A binder for this site on a (2Fe-2S)-binding protein from Bacteroidota faces a mixed chemical problem. Aromatic and aliphatic side chains, many on loops, lie among arginines and a lysine, so covering the greasy patches also means accommodating positive charge. All structures and outcomes here are computed, and the verdicts reflect predicted interfaces, not measured affinities.

Target sequence: MPTITFKNKTISCKPGEILRDALHRHKLNVHNGHARILNCRGFGSCGTCAVKILGKVNPHTVKEQIRLSFPPHCQDNGLRLACQVSVTEDIVITKYPGFWGEQVK

Starting binder: MLEKFKKYLEEAKNNPKYKKDFEESMKEVGDDPLAQGYTAKMFAFMVAIDENPDLSLEEKRELLKEENKLAMEIEKELQ

Each mutant is made from, and compared with, the best design so far, called the parent. Substitutions always belong to the binder.

Problem: How does S25E/R61W/K65M, spanning helices 2 and 4, fare?

Solution: It is predicted to be damaging. In the parent, S25 grazes target R41, while R61 and K65 rest against target F70. The mutant cannot be placed reliably, so its contacts offer no explanation.

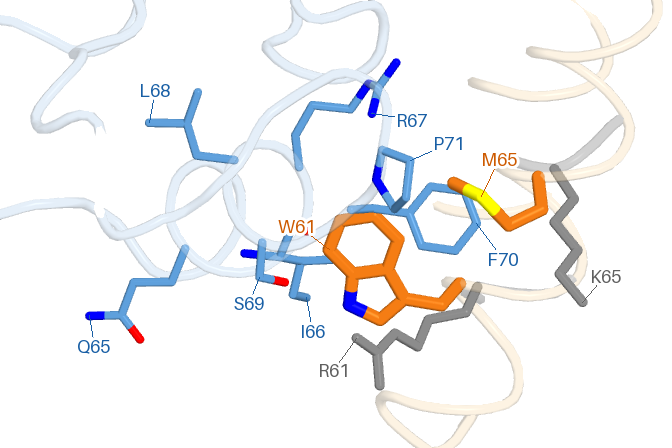
R61W and K65M overlaid on the parent's pose near target I66, S69 and F70, with old side chains gray, new ones orange and target residues blue. In every panel, a dashed line is a polar contact in that particular model; the discussion ignores those that don't recur across predictions.

Problem: What follows from A71V/L78I in helix 4?

Solution: The pair is computed to be unfavorable. A71 originally sits against target F99 and W100, and L78 against target H34. Both replacements are beta-branched, which may strain the helix, but the new binding geometry is uncertain.

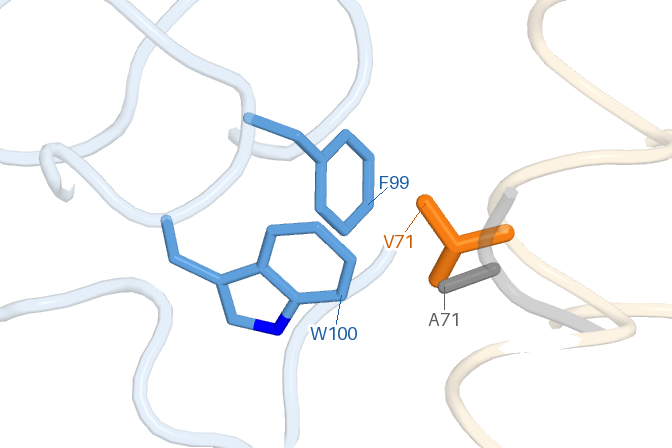
A71V beside target F99 and W100.

Problem: What does M46H/L64I/E67N do in helices 3 and 4?

Solution: It is predicted to be tolerated, without gain, and the parent stays. There, M46 meets target F43, L64 meets target R67 and F70, and E67 meets target C46. No dependable model shows what replaces these contacts.

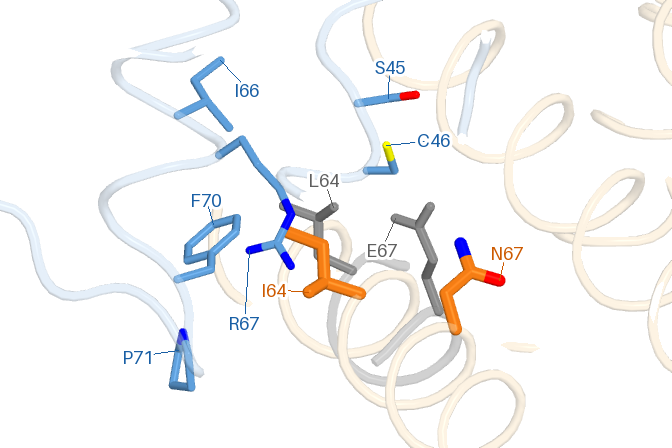
L64I and E67N near target C46, R67 and F70.

Problem: How does L57V/E75W, at opposite ends of helix 4, compare?

Solution: It is inferior by the score. The parent's L57 touches target I66, and E75 hydrogen-bonds to target H34 while leaning on target F99. Losing the carboxylate could matter, but the mutant's placement is unresolved and neither substitution is tested alone.

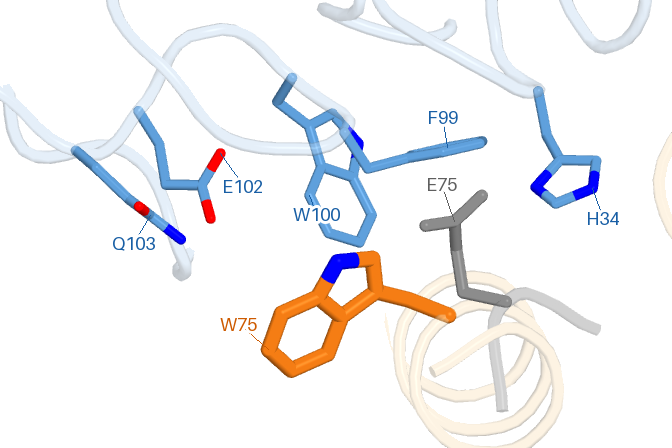
E75W near target H34, F99 and W100.

Problem: What is the effect of N68T/E75D in helix 4?

Solution: The pair is predicted to be advantageous and is carried forward. T68 keeps asparagine's hydrogen bond to target R67, gives up one to the backbone of target P71, and gains packing against target W100. D75 preserves glutamate's contacts. Threonine's methyl group may suit the aromatic neighbor, though either substitution could be responsible.

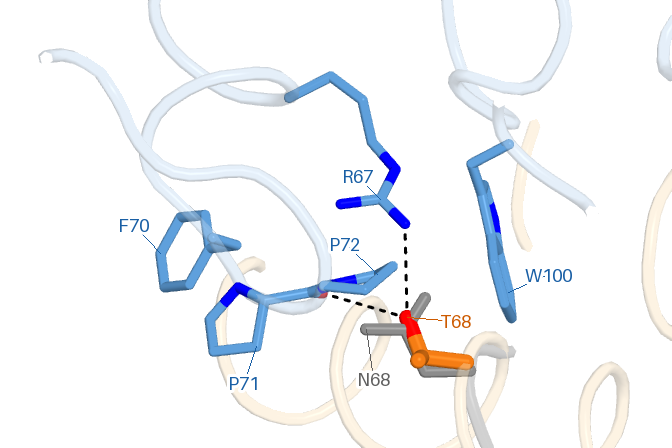
N68T among target R67, P71 and W100.

Problem: What happens with K17Q/M42E, in a loop and helix 3?

Solution: This mutant is computed to be strongly unfavorable. K17 only brushes target F43, but M42 lies against target L38, N39 and C40. Burying a charge there is plausibly costly, although no trustworthy arrangement emerges to confirm it.

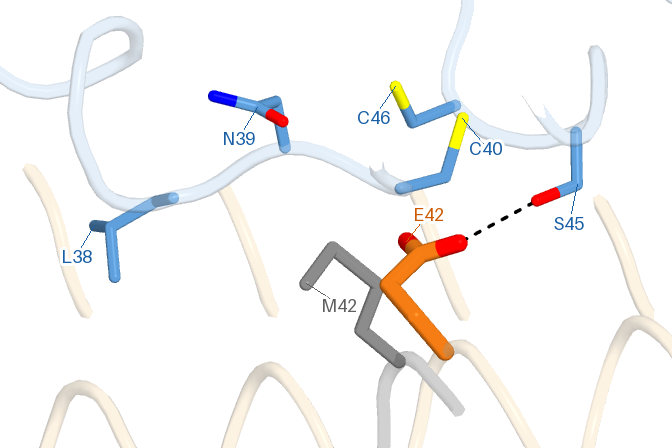
M42E beside target L38, N39 and C40.

Problem: How does E24V in helix 2 fare?

Solution: It is predicted to be tolerated, leaving the parent in place. A salt bridge to target R41 becomes a packing contact, and binder K17 settles against target F43. The new packing may compensate, or the binder's neighboring acids may suffice for this arginine.

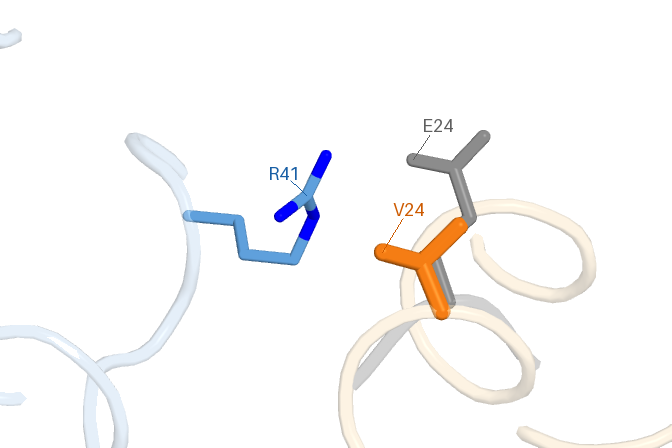
E24V beside target R41.

Problem: What comes of M46A in helix 3?

Solution: The mutant is far superior by the score and becomes the parent. Methionine touches target F43 and S45, whereas alanine keeps only the former. Meanwhile, packing appears between binder F43 and target F43, binder I49 and target S45, and binder D50 and target K63. Removing bulk seems to let the helix seat more closely.

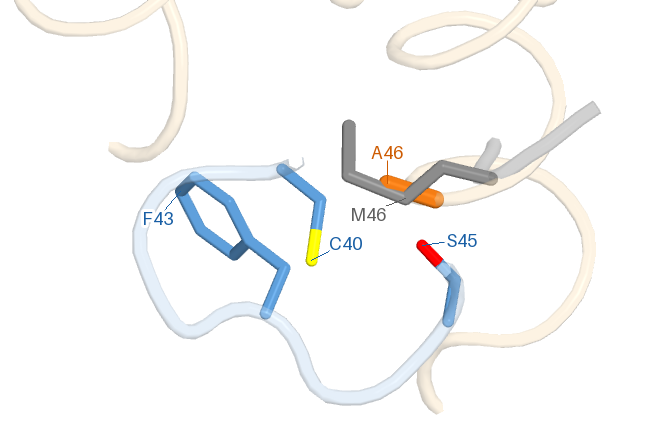
M46A near target C40, F43 and S45.

Problem: How does K41R/I49S/R61Y, across helices 3 and 4, compare?

Solution: It is computed to be strongly favorable, and all three substitutions are kept. Position 41 has no consistent target contact either way, and S49 trades packing on target S45 for a glancing touch of target K63. Like the arginine before it, Y61 lies against target I66 and F70 and hydrogen-bonds to target S69.

Elsewhere, binder Y38 gains contact with target F99, binder F43 reaches target C40, and the backbone of binder M42 hydrogen-bonds to target S45. Binder V29 and L64 lose some contacts. A broader resettling may explain the gain, since the substituted positions alone do not.

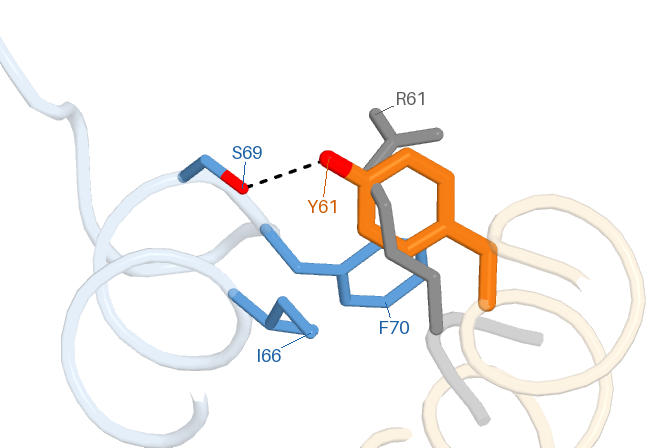
R61Y beside target I66, S69 and F70.

Problem: What results from S25W/T68F in helices 2 and 4?

Solution: The pair is predicted to be severely damaging. S25 and T68 give up hydrogen bonds to target R41 and R67, respectively. W25 instead contacts target N39, C40 and R41, and F68 contacts target F70, P71, P72 and W100. Binder K17, D21 and Y38 lose packing, suggesting that the rings disturb the surrounding fit as well as removing polar partners.

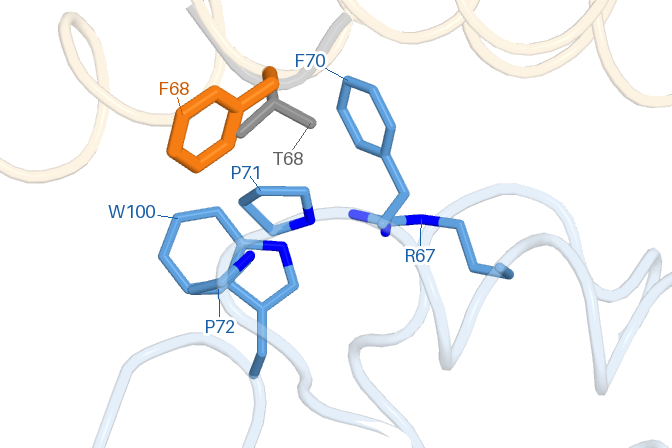
T68F among target R67, F70, P71, P72 and W100.

Problem: What does A71P do in helix 4?

Solution: It is far inferior by the score. Alanine nestles against target W100, while the proline mutant has no reliable docked position. Proline lacks the amide hydrogen needed for helical hydrogen bonding, so it probably distorts this contact-rich helix.

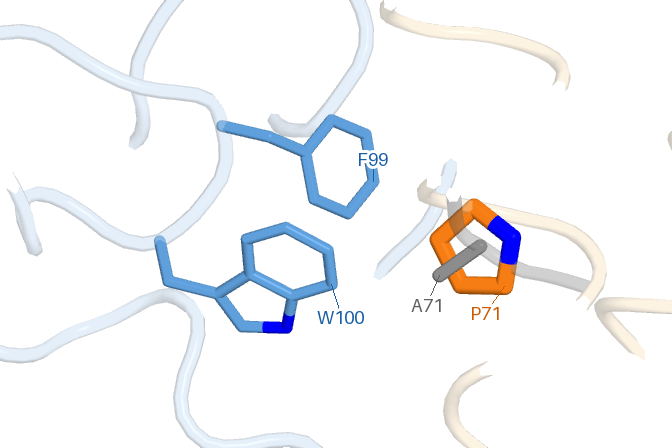
A71P beside target F99 and W100.

Problem: How does D21G/E28S/K65I, in helices 2 and 4, fare?

Solution: It is computed to be unfavorable. The salt bridges from D21 and E28 to target R41 vanish, along with packing from D21 to target F43 and from binder I74 to target L38. I65 engages target F70 more fully than lysine does, apparently too little to compensate. Glycine may also loosen helix 2.

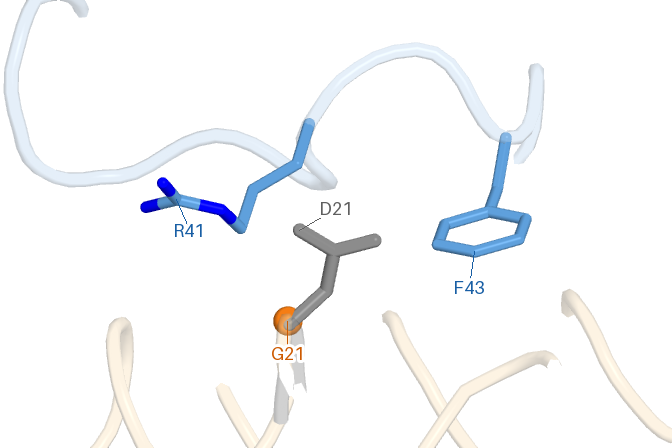
D21G near target R41 and F43.

Problem: What is the effect of the reversion Y61R in helix 4?

Solution: It is predicted to be damaging. Arginine retains target F70 but loses packing on target I66 and the hydrogen bond to target S69, and binder I74 leaves target L38. This isolates a benefit of tyrosine in the present parent. Because arginine makes those same contacts in an earlier design, the ring's advantage may lie in holding them more steadily.

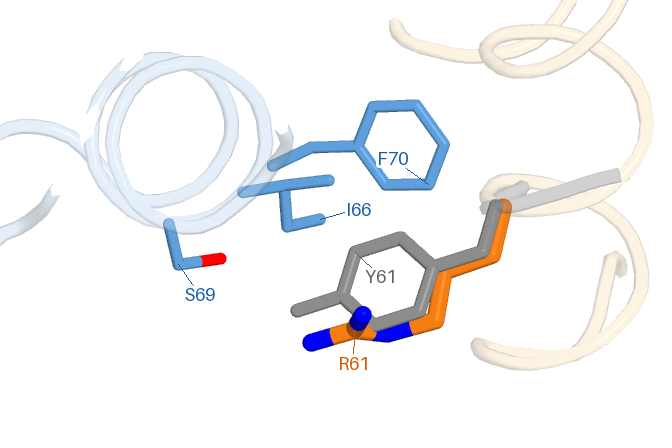
Y61R beside target I66, S69 and F70.

Problem: What happens with S25E/T39I/D75E, spread over helices 2 to 4?

Solution: The mutant is inferior by the score. E25 replaces serine's hydrogen bond to target R41 with a salt bridge, but binder E28 loses its own, hinting that the acids compete. I39 just reaches target L38, where threonine has no stable contact. E75 keeps target F99 and adds a hydrogen bond to target H34. No single substitution can be blamed.

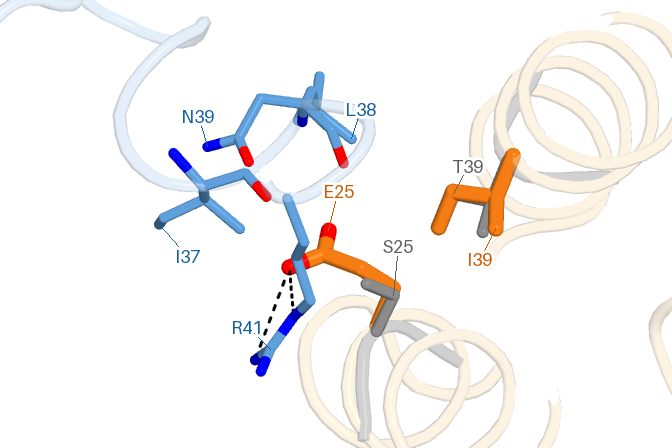
S25E and T39I near target I37, L38, N39 and R41.

Problem: How does K60Y/Y61F in helix 4 compare?

Solution: It is computed to be unfavorable. Position 60 touches target I66 before and after. F61 still covers target I66 and F70, but can only rest against target S69, without a hydrogen bond. The missing hydroxyl is a plausible cause, though K60Y may contribute. Binder I74 also loses target L38, while binder T68 gains a bond to the backbone of target P71.

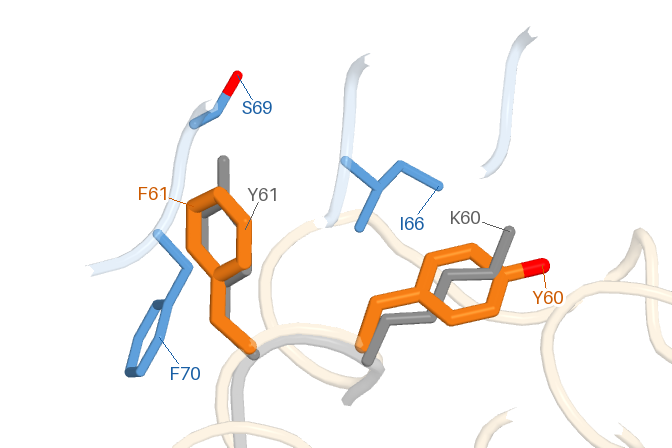
Y61F and K60Y near target I66, S69 and F70.

Problem: What comes of D21L/S25A/A46L in helices 2 and 3?

Solution: It is predicted to be highly damaging. L21 and L46 still touch target F43, and A25 touches target R41, but that arginine loses the D21 salt bridge and the S25 hydrogen bond. The links from binder M42 to target S45 and binder F43 to target C40 also disappear. Lost polar pairing and renewed bulk at position 46 may both contribute.

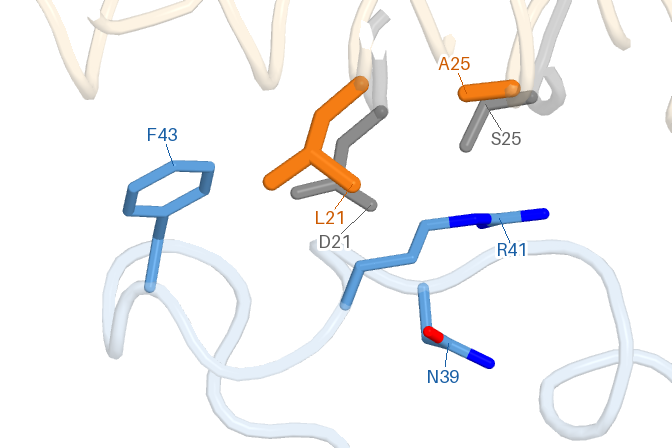
D21L and S25A near target N39, R41 and F43.

The best design overall carries K41R/M46A/I49S/R61Y/N68T/E75D. It is far superior to the start by the score, and its interface is predicted with confidence.

Final sequence: MLEKFKKYLEEAKNNPKYKKDFEESMKEVGDDPLAQGYTARMFAFAVASDENPDLSLEEKYELLKEETKLAMEIDKELQ

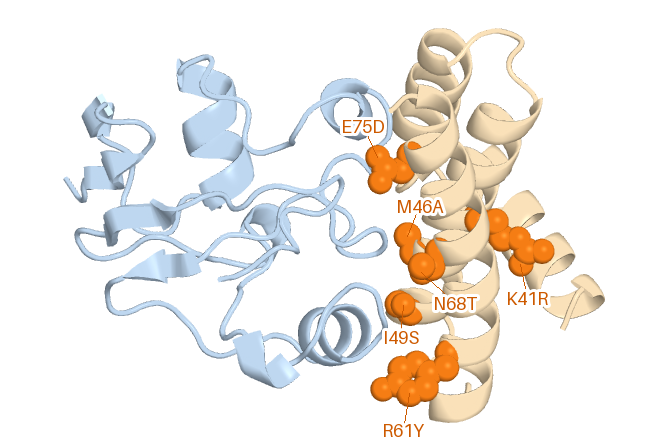
The final complex, with the target pale blue, the binder pale orange and side chains that differ from the start as orange spheres.

The predictions favor a binder that gives the target's charges polar partners. Binder D21, E28 and a small, hydrogen-bonding S25 surround target R41, while E24 is replaceable by valine. Binder D50 pairs with target K63, and binder E67 and T68 with target R67. For packing, the models favor methionine at 42 against the target's L38 to C40 loop, a small alanine at 46 against target F43, tyrosine at 61 across target I66, S69 and F70, and alanine at 71 beside target W100.

Single substitutions support the choices at 46, 61 and 71, and argue strongly against proline at 71. With less certainty, because the substitutions come in groups, the predictions also disfavor an acid at 42, large rings at 25 and 68, glutamate at 25, and stripping several polar partners from target R41.